Scientist: How does a nanobody grip a surface where greasy tryptophans sit among charges of both signs? That is the problem posed by this DUF4268 domain-containing protein from unclassified Chloroflexota.

The target is: MRADFHGVFRAIPPLMRAELPVDLRTFNWSATSWMAKAWYGNRALHYEIWVRHAAKVVELGLHFEADALTNARLYGAFRSRAADVRRALGDDAQIEQWDKGWTRVWQAFPLREIDDAYATLIQTRFVDYVRVLEPILRDELPKDVDWQLAKAKPLRRAAKVTSSRGSRSG

The starting nanobody, numbered sequentially rather than by an antibody scheme, is: QVQLVESGGGLVQPGGRLRLSCAASGFTYPIGFIQWYRQSPGTERELVAAISLRRGETDYGDSVKGRFTISRDNAKTTVYLEMNSLKPEDTATYYCSADTSAADYWGRGTQVTVSS

Here is the predicted structure of the unmutated complex.
């Protein structure tokens, strides 16, 4: 199975739960064969991996995809903290305005065949972005931005069969 | 209100062609990607194709690459999946999905059956 990122992405949530501080271990997660997202209080302010086969890159970063004012305020805030970001994540992490008023803190990797070292590189770098950037995001979050943290849940495989009383969480 | 409506499914012979459409309406947030997934009974949902509405970039699942083409109209409100050289293993329910800043949205699906 060549260039199949399903396995790379499936290992990220356990890694986040193992390596992040306890207050960052409850998160929302969504993944396909080419894109993974994690977010805490607002889906528009999310961490993303995007496998771009045509461009032959893997992009990884914190995306600000909210309204234009929110994106601009967070861009300015992260730029004012650029020295802290560079110190923690290195010079490859870039803070930029990009497509249609969205902004991000991100980097790219060459797309290549997946081996253990490449998978580990992507996975650990994603966790590092969350570890470094989420505290900054929460410190800089405007008070008028919707922020609703997910509640902790047992792992779905540990859930017992219950009555049909309409659990909507699946 | 947000809607994704798939159409164009049906019964076709092996080697045949179909064109699926996904009409998107009522979105108040920009759509980043429109994606086609498919699922046969007893299997997991499989990515078929995707298109970035922001950059026009496309991608395909390995099993359909070279046979299927995803495209969009000029208004970016309808996305198409052109399916050529259809095989019995392409038989599935095909779902359209929109990835946005607010949520993922899914259509109800359209059935494609490839059988002699």
């Amino acid at each position: 199975m060549r260039a199949d990122f399903h396995g790379v992405f499936r290992a990220i949530p356990p890694l986040m739960r193992a390596e992040l501080p306890v207050d960052l271990r409850t998160f929302n997660w969504s993944a396909t064969s080419w894109m993974a997202k994690a977010w805490y209080g607002n889906r528009a302010l999310h961490y993303e991996i995007w496998v771009r086969h045509a461009a032959k890159v893997v992009e990884l970063g914190l995306h600000f995809e909210a309204d234009a004012l929110t994106n601009a305020r967070l861009y300015g805030a992260f730029r004012s903290r650029a020295a802290d970001v560079r110190r923690a994540l290195g010079d490859d992490a870039q803070i930029e305005q990009w497509d249609k008023g969205w902004t991000r803190v991100w980097q790219a990797f060459p797309l290549r065949e997946i081996d253990d070292a490449y998978a580990t590189l992507i996975q650990t770098r994603f966790v590092d972005y969350v570890r470094v950037l989420e505290p900054i995001l929460r410190d800089e979050l405007p008070k008028d931005v919707d922020w609703q943290l997910a509640k902790a849940k047992p792992l779905r495989r540990a859930a017992k069969v219950t009555s049909s009383r309409g659990s909507r969480s699946g | 209100q947000v809607q994704l409506v798939e159409s164009g499914g049906g019964l076709v012979q092996p080697g045949g062609r179909l064109r699926l459409s996904c009409a998107a309406s009522g979105f108040t947030y920009p759509i980043g990607f429109i994606q086609w997934y498919r699922q046969s009974p007893g299997t997991e949902r499989e990515l078929v194709a995707a298109i970035s509405l922001r950059r026009g970039e496309t991608d395909y699942g390995d099993s359909v690459k070279g046979r299927f083409t995803i495209s969009r109209d000029n208004a970016k409100t309808t996305v198409y999946l052109e399916m050529n050289s259809l095989k019995p293993e392409d038989t599935a329910t095909y779902y359209c999905s929109a990835d946005t800043s607010a949520a993922d949205y899914w259509g109800r699906g359209t059935q494609v059956t490839v059988s002699s």

Colleague: Every structure and binding effect here is predicted, and none is measured.

Scientist: Take binder edits R54L and A103L. In CDR2, R54 pairs with target D99 and rests on W102; in CDR3, A103 grazes target R43. Do they improve predicted affinity over the starting design?

Colleague: No, predicted affinity is poorer, and the variant has no reliable docking. Leucine cannot form a salt bridge, but either edit could be responsible.

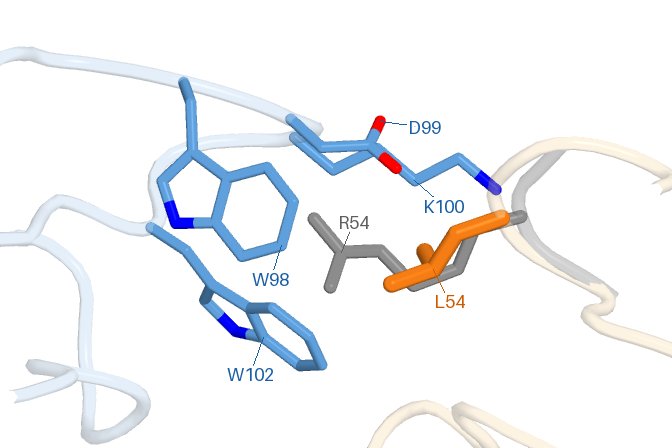
R54L laid onto the earlier pose near target D99 and W102, with the old side chain gray, the new orange and target residues blue. Dashes in these pictures mark polar contacts in a single prediction; a bond that most other predictions lack is treated as absent in the text.

Scientist: Consider L53G, T100S and D104G. L53 has no steady partner, T100 brushes target K37 and R43, and D104 bonds to target S30 and R43. Is modelled binding more or less avid?

Colleague: Less avid, with no trustworthy placement. Losing the acid may matter, as may loops loosened by glycine.

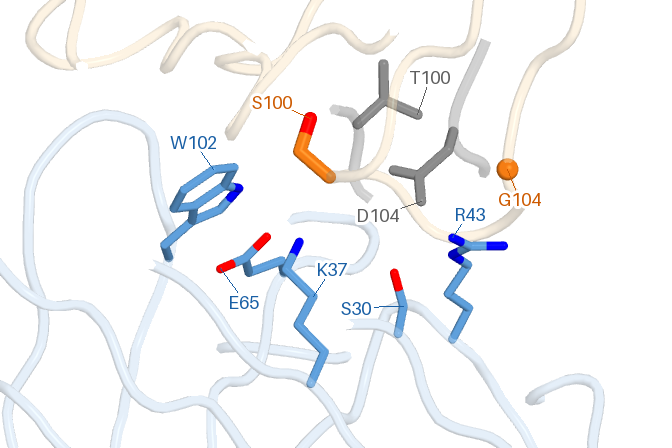
T100S and D104G near target S30, K37 and R43.

Scientist: Now F33L, Q35D and D104Q. In CDR1, F33 lies against target M35 and W50, and Q35 skims target T32 and W34; D104 pairs with R43. True or false: predicted binding is less tight.

Colleague: True, and the model cannot place this variant confidently. An aromatic ring and a salt bridge go together, so their costs are inseparable.

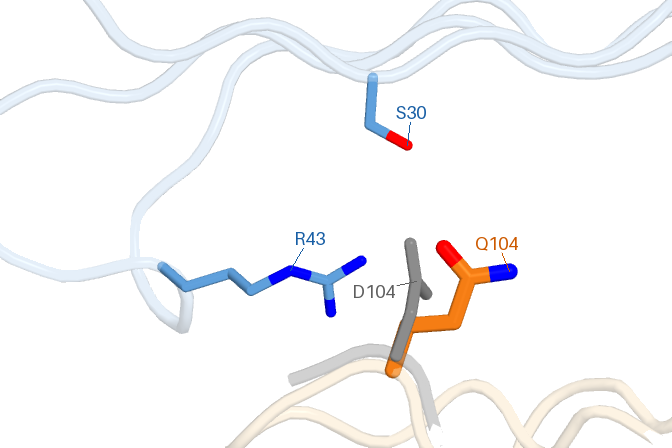
D104Q near target S30 and R43.

Scientist: Does F33P alone, replacing that ring against target M35 and W50, give better predicted affinity?

Colleague: No, poorer, again without a dependable pose. Proline probably cannot cover that hydrophobic patch and may bend the loop.

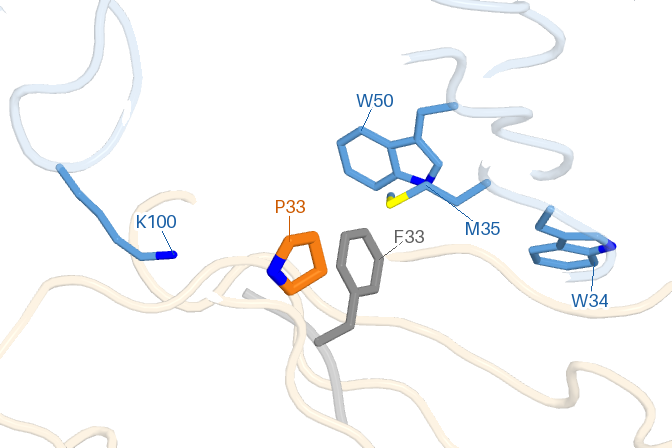
F33P near target W34, M35 and W50.

Scientist: What about L53I, D99S and A102L? L53 lacks a steady contact, binder D99 pairs with target K37 and R43, and A102 grazes R43. More or less avid, as modelled?

Colleague: Less avid, and the docking is uncertain. Removing an acid from that basic patch is a plausible cause, though not isolated.

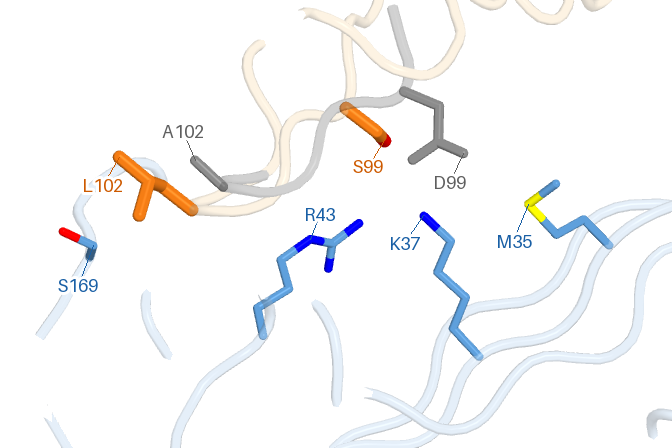
D99S and A102L near target K37 and R43.

Scientist: E57D shortens a CDR2 acid that leans on target R52 and pairs with its charge. True or false: predicted binding is less tight.

Colleague: False, it is predicted to be tighter, and this becomes the running best. D57 keeps the salt bridge, and both it and binder S52 now meet target W50, although R54 loses its hydrogen bond to the target's D99 backbone. The shorter acid may let the loop settle closer in this pose.

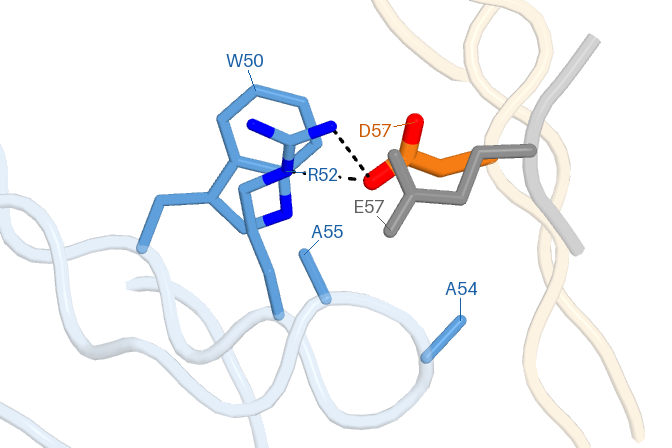
E57D near target W50 and R52.

Scientist: On that background, S101T alters a CDR3 serine hydrogen-bonded to target A44 and E65. Does predicted affinity beat the running best?

Colleague: No, it is poorer. T101 touches target E65 and W102, but the hydrogen bonds vanish as the binder moves. The added methyl may not fit serine's arrangement.

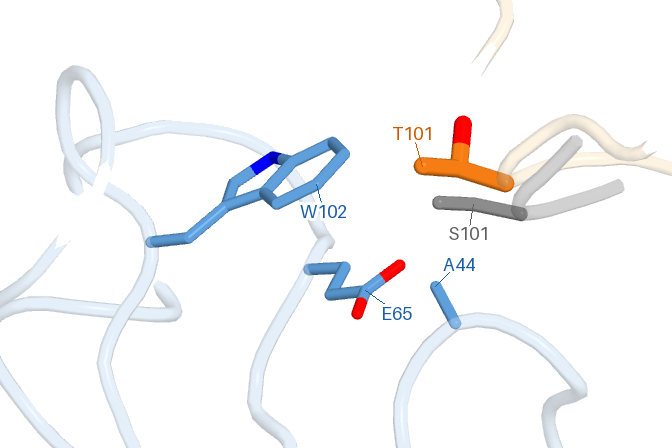
S101T near target A44, E65 and W102.

Scientist: Take P30A, R55Y and D57Y. P30 touches target W102, R55 lies along target W50, R52 and W98, and D57 meets W50 and pairs with R52. More or less avid in the prediction?

Colleague: Much less avid, as predicted. A30 loses contact, Y55 keeps only W50, and Y57 reaches target W34 and H53. The new aromatic contacts apparently cannot repay the lost salt bridge and packing.

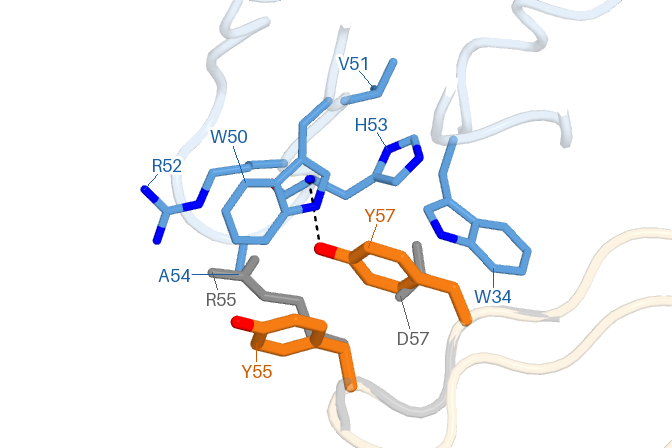
D57Y and R55Y, with the old binder laid onto the new pose, near target W34, W50, R52 and H53.

Scientist: Next, R54Y and S101R. R54 now rests on target W102, and S101 bonds to A44 and E65. True or false: modelled binding is less tight.

Colleague: True, far less tight in the model. Y54 meets target K100 and W102. R101 keeps the backbone bond to A44 but loses the hydrogen bonds to E65 and gains no salt bridge. Either change could be costly.

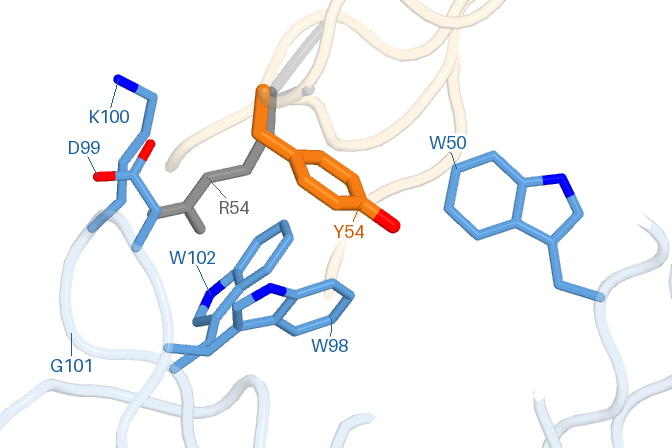
R54Y near target D99, K100 and W102.

Scientist: Consider F33T, T100V and A103L. F33 now covers target W34, M35 and W50, T100 makes a backbone hydrogen bond with target R43, and A103 brushes R43. Is predicted affinity better?

Colleague: No, far poorer, with no credible docking. Losing the ring fits the earlier results at 33, though the other edits may contribute.

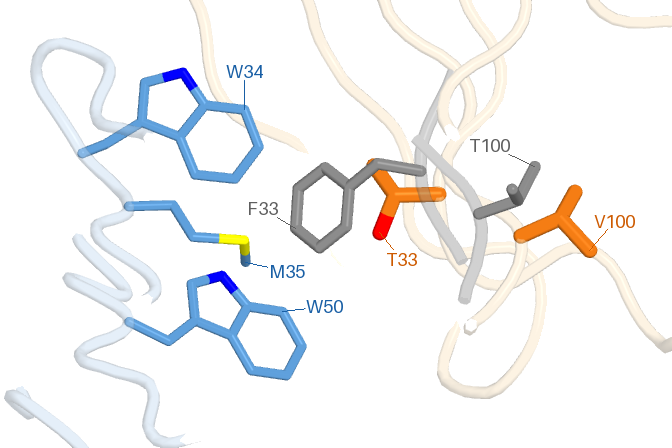
F33T and T100V, with target W34, M35 and W50.

Scientist: R55S removes an arginine that lies on target W50 and W98, close to the like charges of R52 and R104. Is computed binding more or less avid?

Colleague: Less avid. S55 holds no steady contact, and binder S52 and D57 slip off W50. The long side chain's packing seems to outweigh any repulsion here.

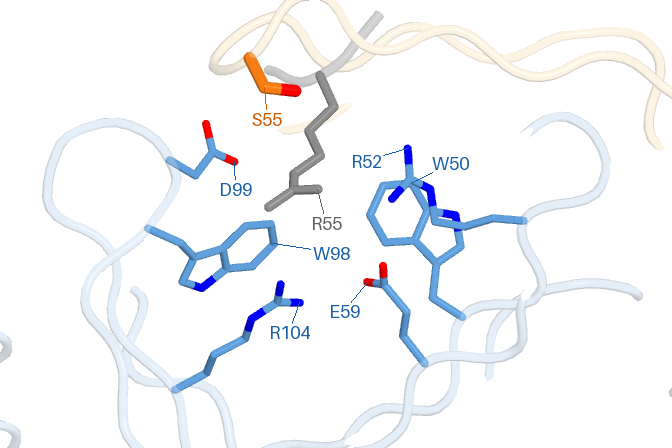
R55S near target W50, R52, W98 and R104.

Scientist: Now R54Y with A103E, where R54 rests on target W102 and A103 skims R43. True or false: predicted binding is less tight.

Colleague: True, predicted binding is far weaker. Y54 touches target K100 instead of W102, and E103 forms no salt bridge with R43. Both variants containing R54Y fare badly, which casts suspicion on tyrosine without isolating it.

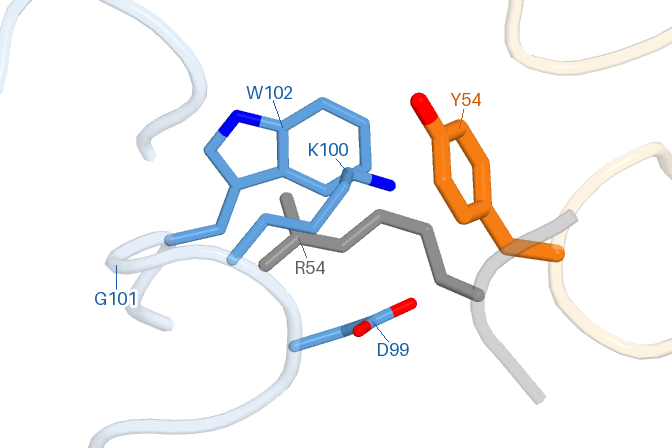
R54Y near target K100 and W102.

Scientist: Take G32R, Q35I and S101T. G32 scarcely reaches target W102, Q35 skims T32 and W34, and S101 bonds to A44 and E65. Do these improve predicted affinity?

Colleague: Yes, greatly, and all three enter the running best. In the shifted model, R32 forms salt bridges with target E48 and E65, hydrogen-bonds to H46 and leans on W102, despite nearby K37. I35 sits against W34, and T101 against W102 and A152. Binder Y37 gains a hydrogen bond to target T32, while R55 leaves W50 and W98. Since S101T alone did worse, the CDR1 edits probably drive the gain, perhaps with R32 taking over E65 from the serine.

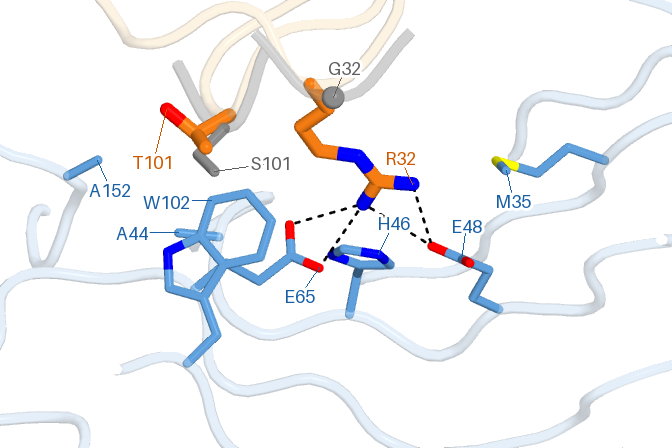
S101T and G32R near target H46, E48, E65 and W102.

Scientist: From there, consider I35D and D57N. I35 lies against target W34, and D57 now only grazes R52. More or less avid, as modelled?

Colleague: Much less avid in the model. D35 still meets W34 and N57 still grazes R52, while binder D59 loses its contact with R52. Burying an acid against tryptophan is probably costly, but neutralizing 57 may also hurt.

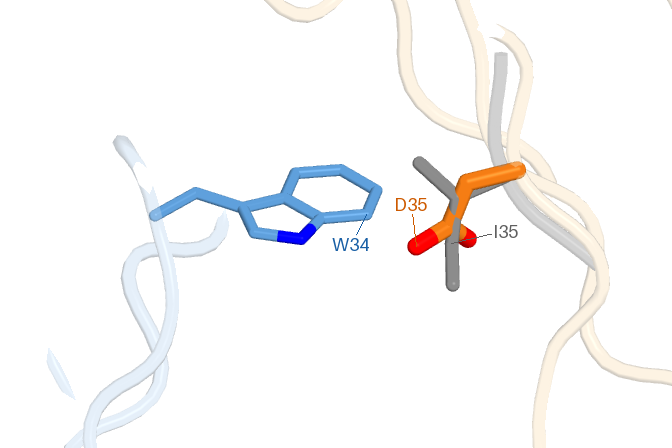
I35D beside target W34.

Scientist: Then Y29S and D57E. In CDR1, Y29 touches target K151, while D57 just brushes R52. True or false: predicted binding is less tight.

Colleague: False, predicted binding is tighter, and both edits carry forward. S29 has no steady partner, but E57 restores the salt bridge with R52. The longer acid may suit the changed pose as the shorter suited the earlier one, though Y29S could share the credit.

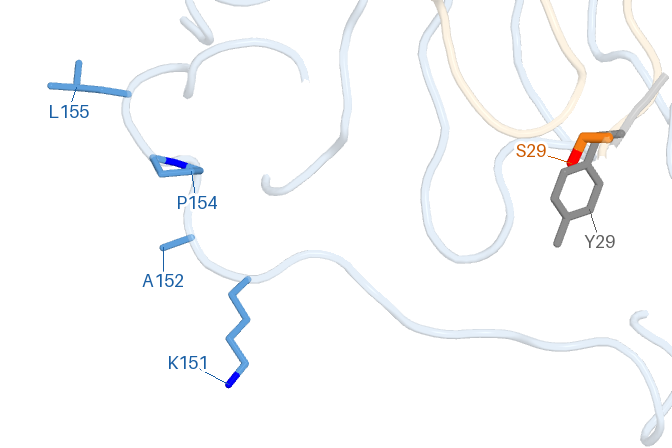
Y29S near target K151 and A152.

Scientist: F33R replaces the ring covering target W34, M35 and W50. Does it give better predicted affinity than the running best?

Colleague: No, far poorer, and no pose can be trusted. A charged group probably suits this greasy patch badly.

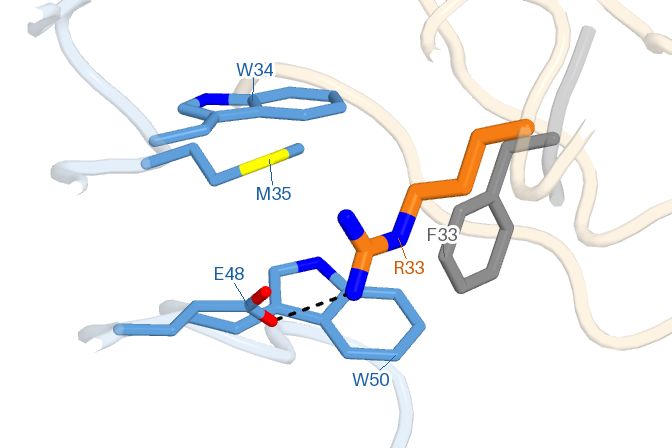
F33R near target W34, M35, E48 and W50.

Scientist: Which design is best overall?

Colleague: The one carrying Y29S, G32R, Q35I and S101T, with 57 back at glutamate. It is predicted to bind far better than the start, with a confidently modelled interface.

Its sequence is: QVQLVESGGGLVQPGGRLRLSCAASGFTSPIRFIIWYRQSPGTERELVAAISLRRGETDYGDSVKGRFTISRDNAKTTVYLEMNSLKPEDTATYYCSADTTAADYWGRGTQVTVSS

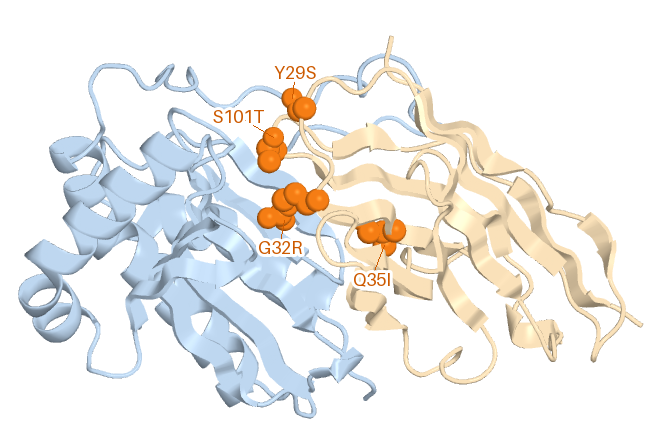
The final complex, with the target pale blue, the binder pale orange and side chains that differ from the start as orange spheres.

Scientist: What does this target want from a binder?

Colleague: The predictions favor a hydrophobic centre ringed by matched charges. Binder F33 covers target W34, M35 and W50, with I35, L47 and A50 also against W34. Around them, binder R32 meets target E48 and E65, R54 and R55 meet target D99, and an acid at 57 meets R52, its best length apparently depending on the pose. Binder D99 and D104 answer the basic patch of K37 and R43.

The predictions disfavor replacing F33, shrinking R55, or introducing threonine at 101 on its own. With less certainty, because those edits came in groups, they also argue against an acid at 35, leucine or tyrosine at 54, and neutralizing the acids at 57, 99 or 104.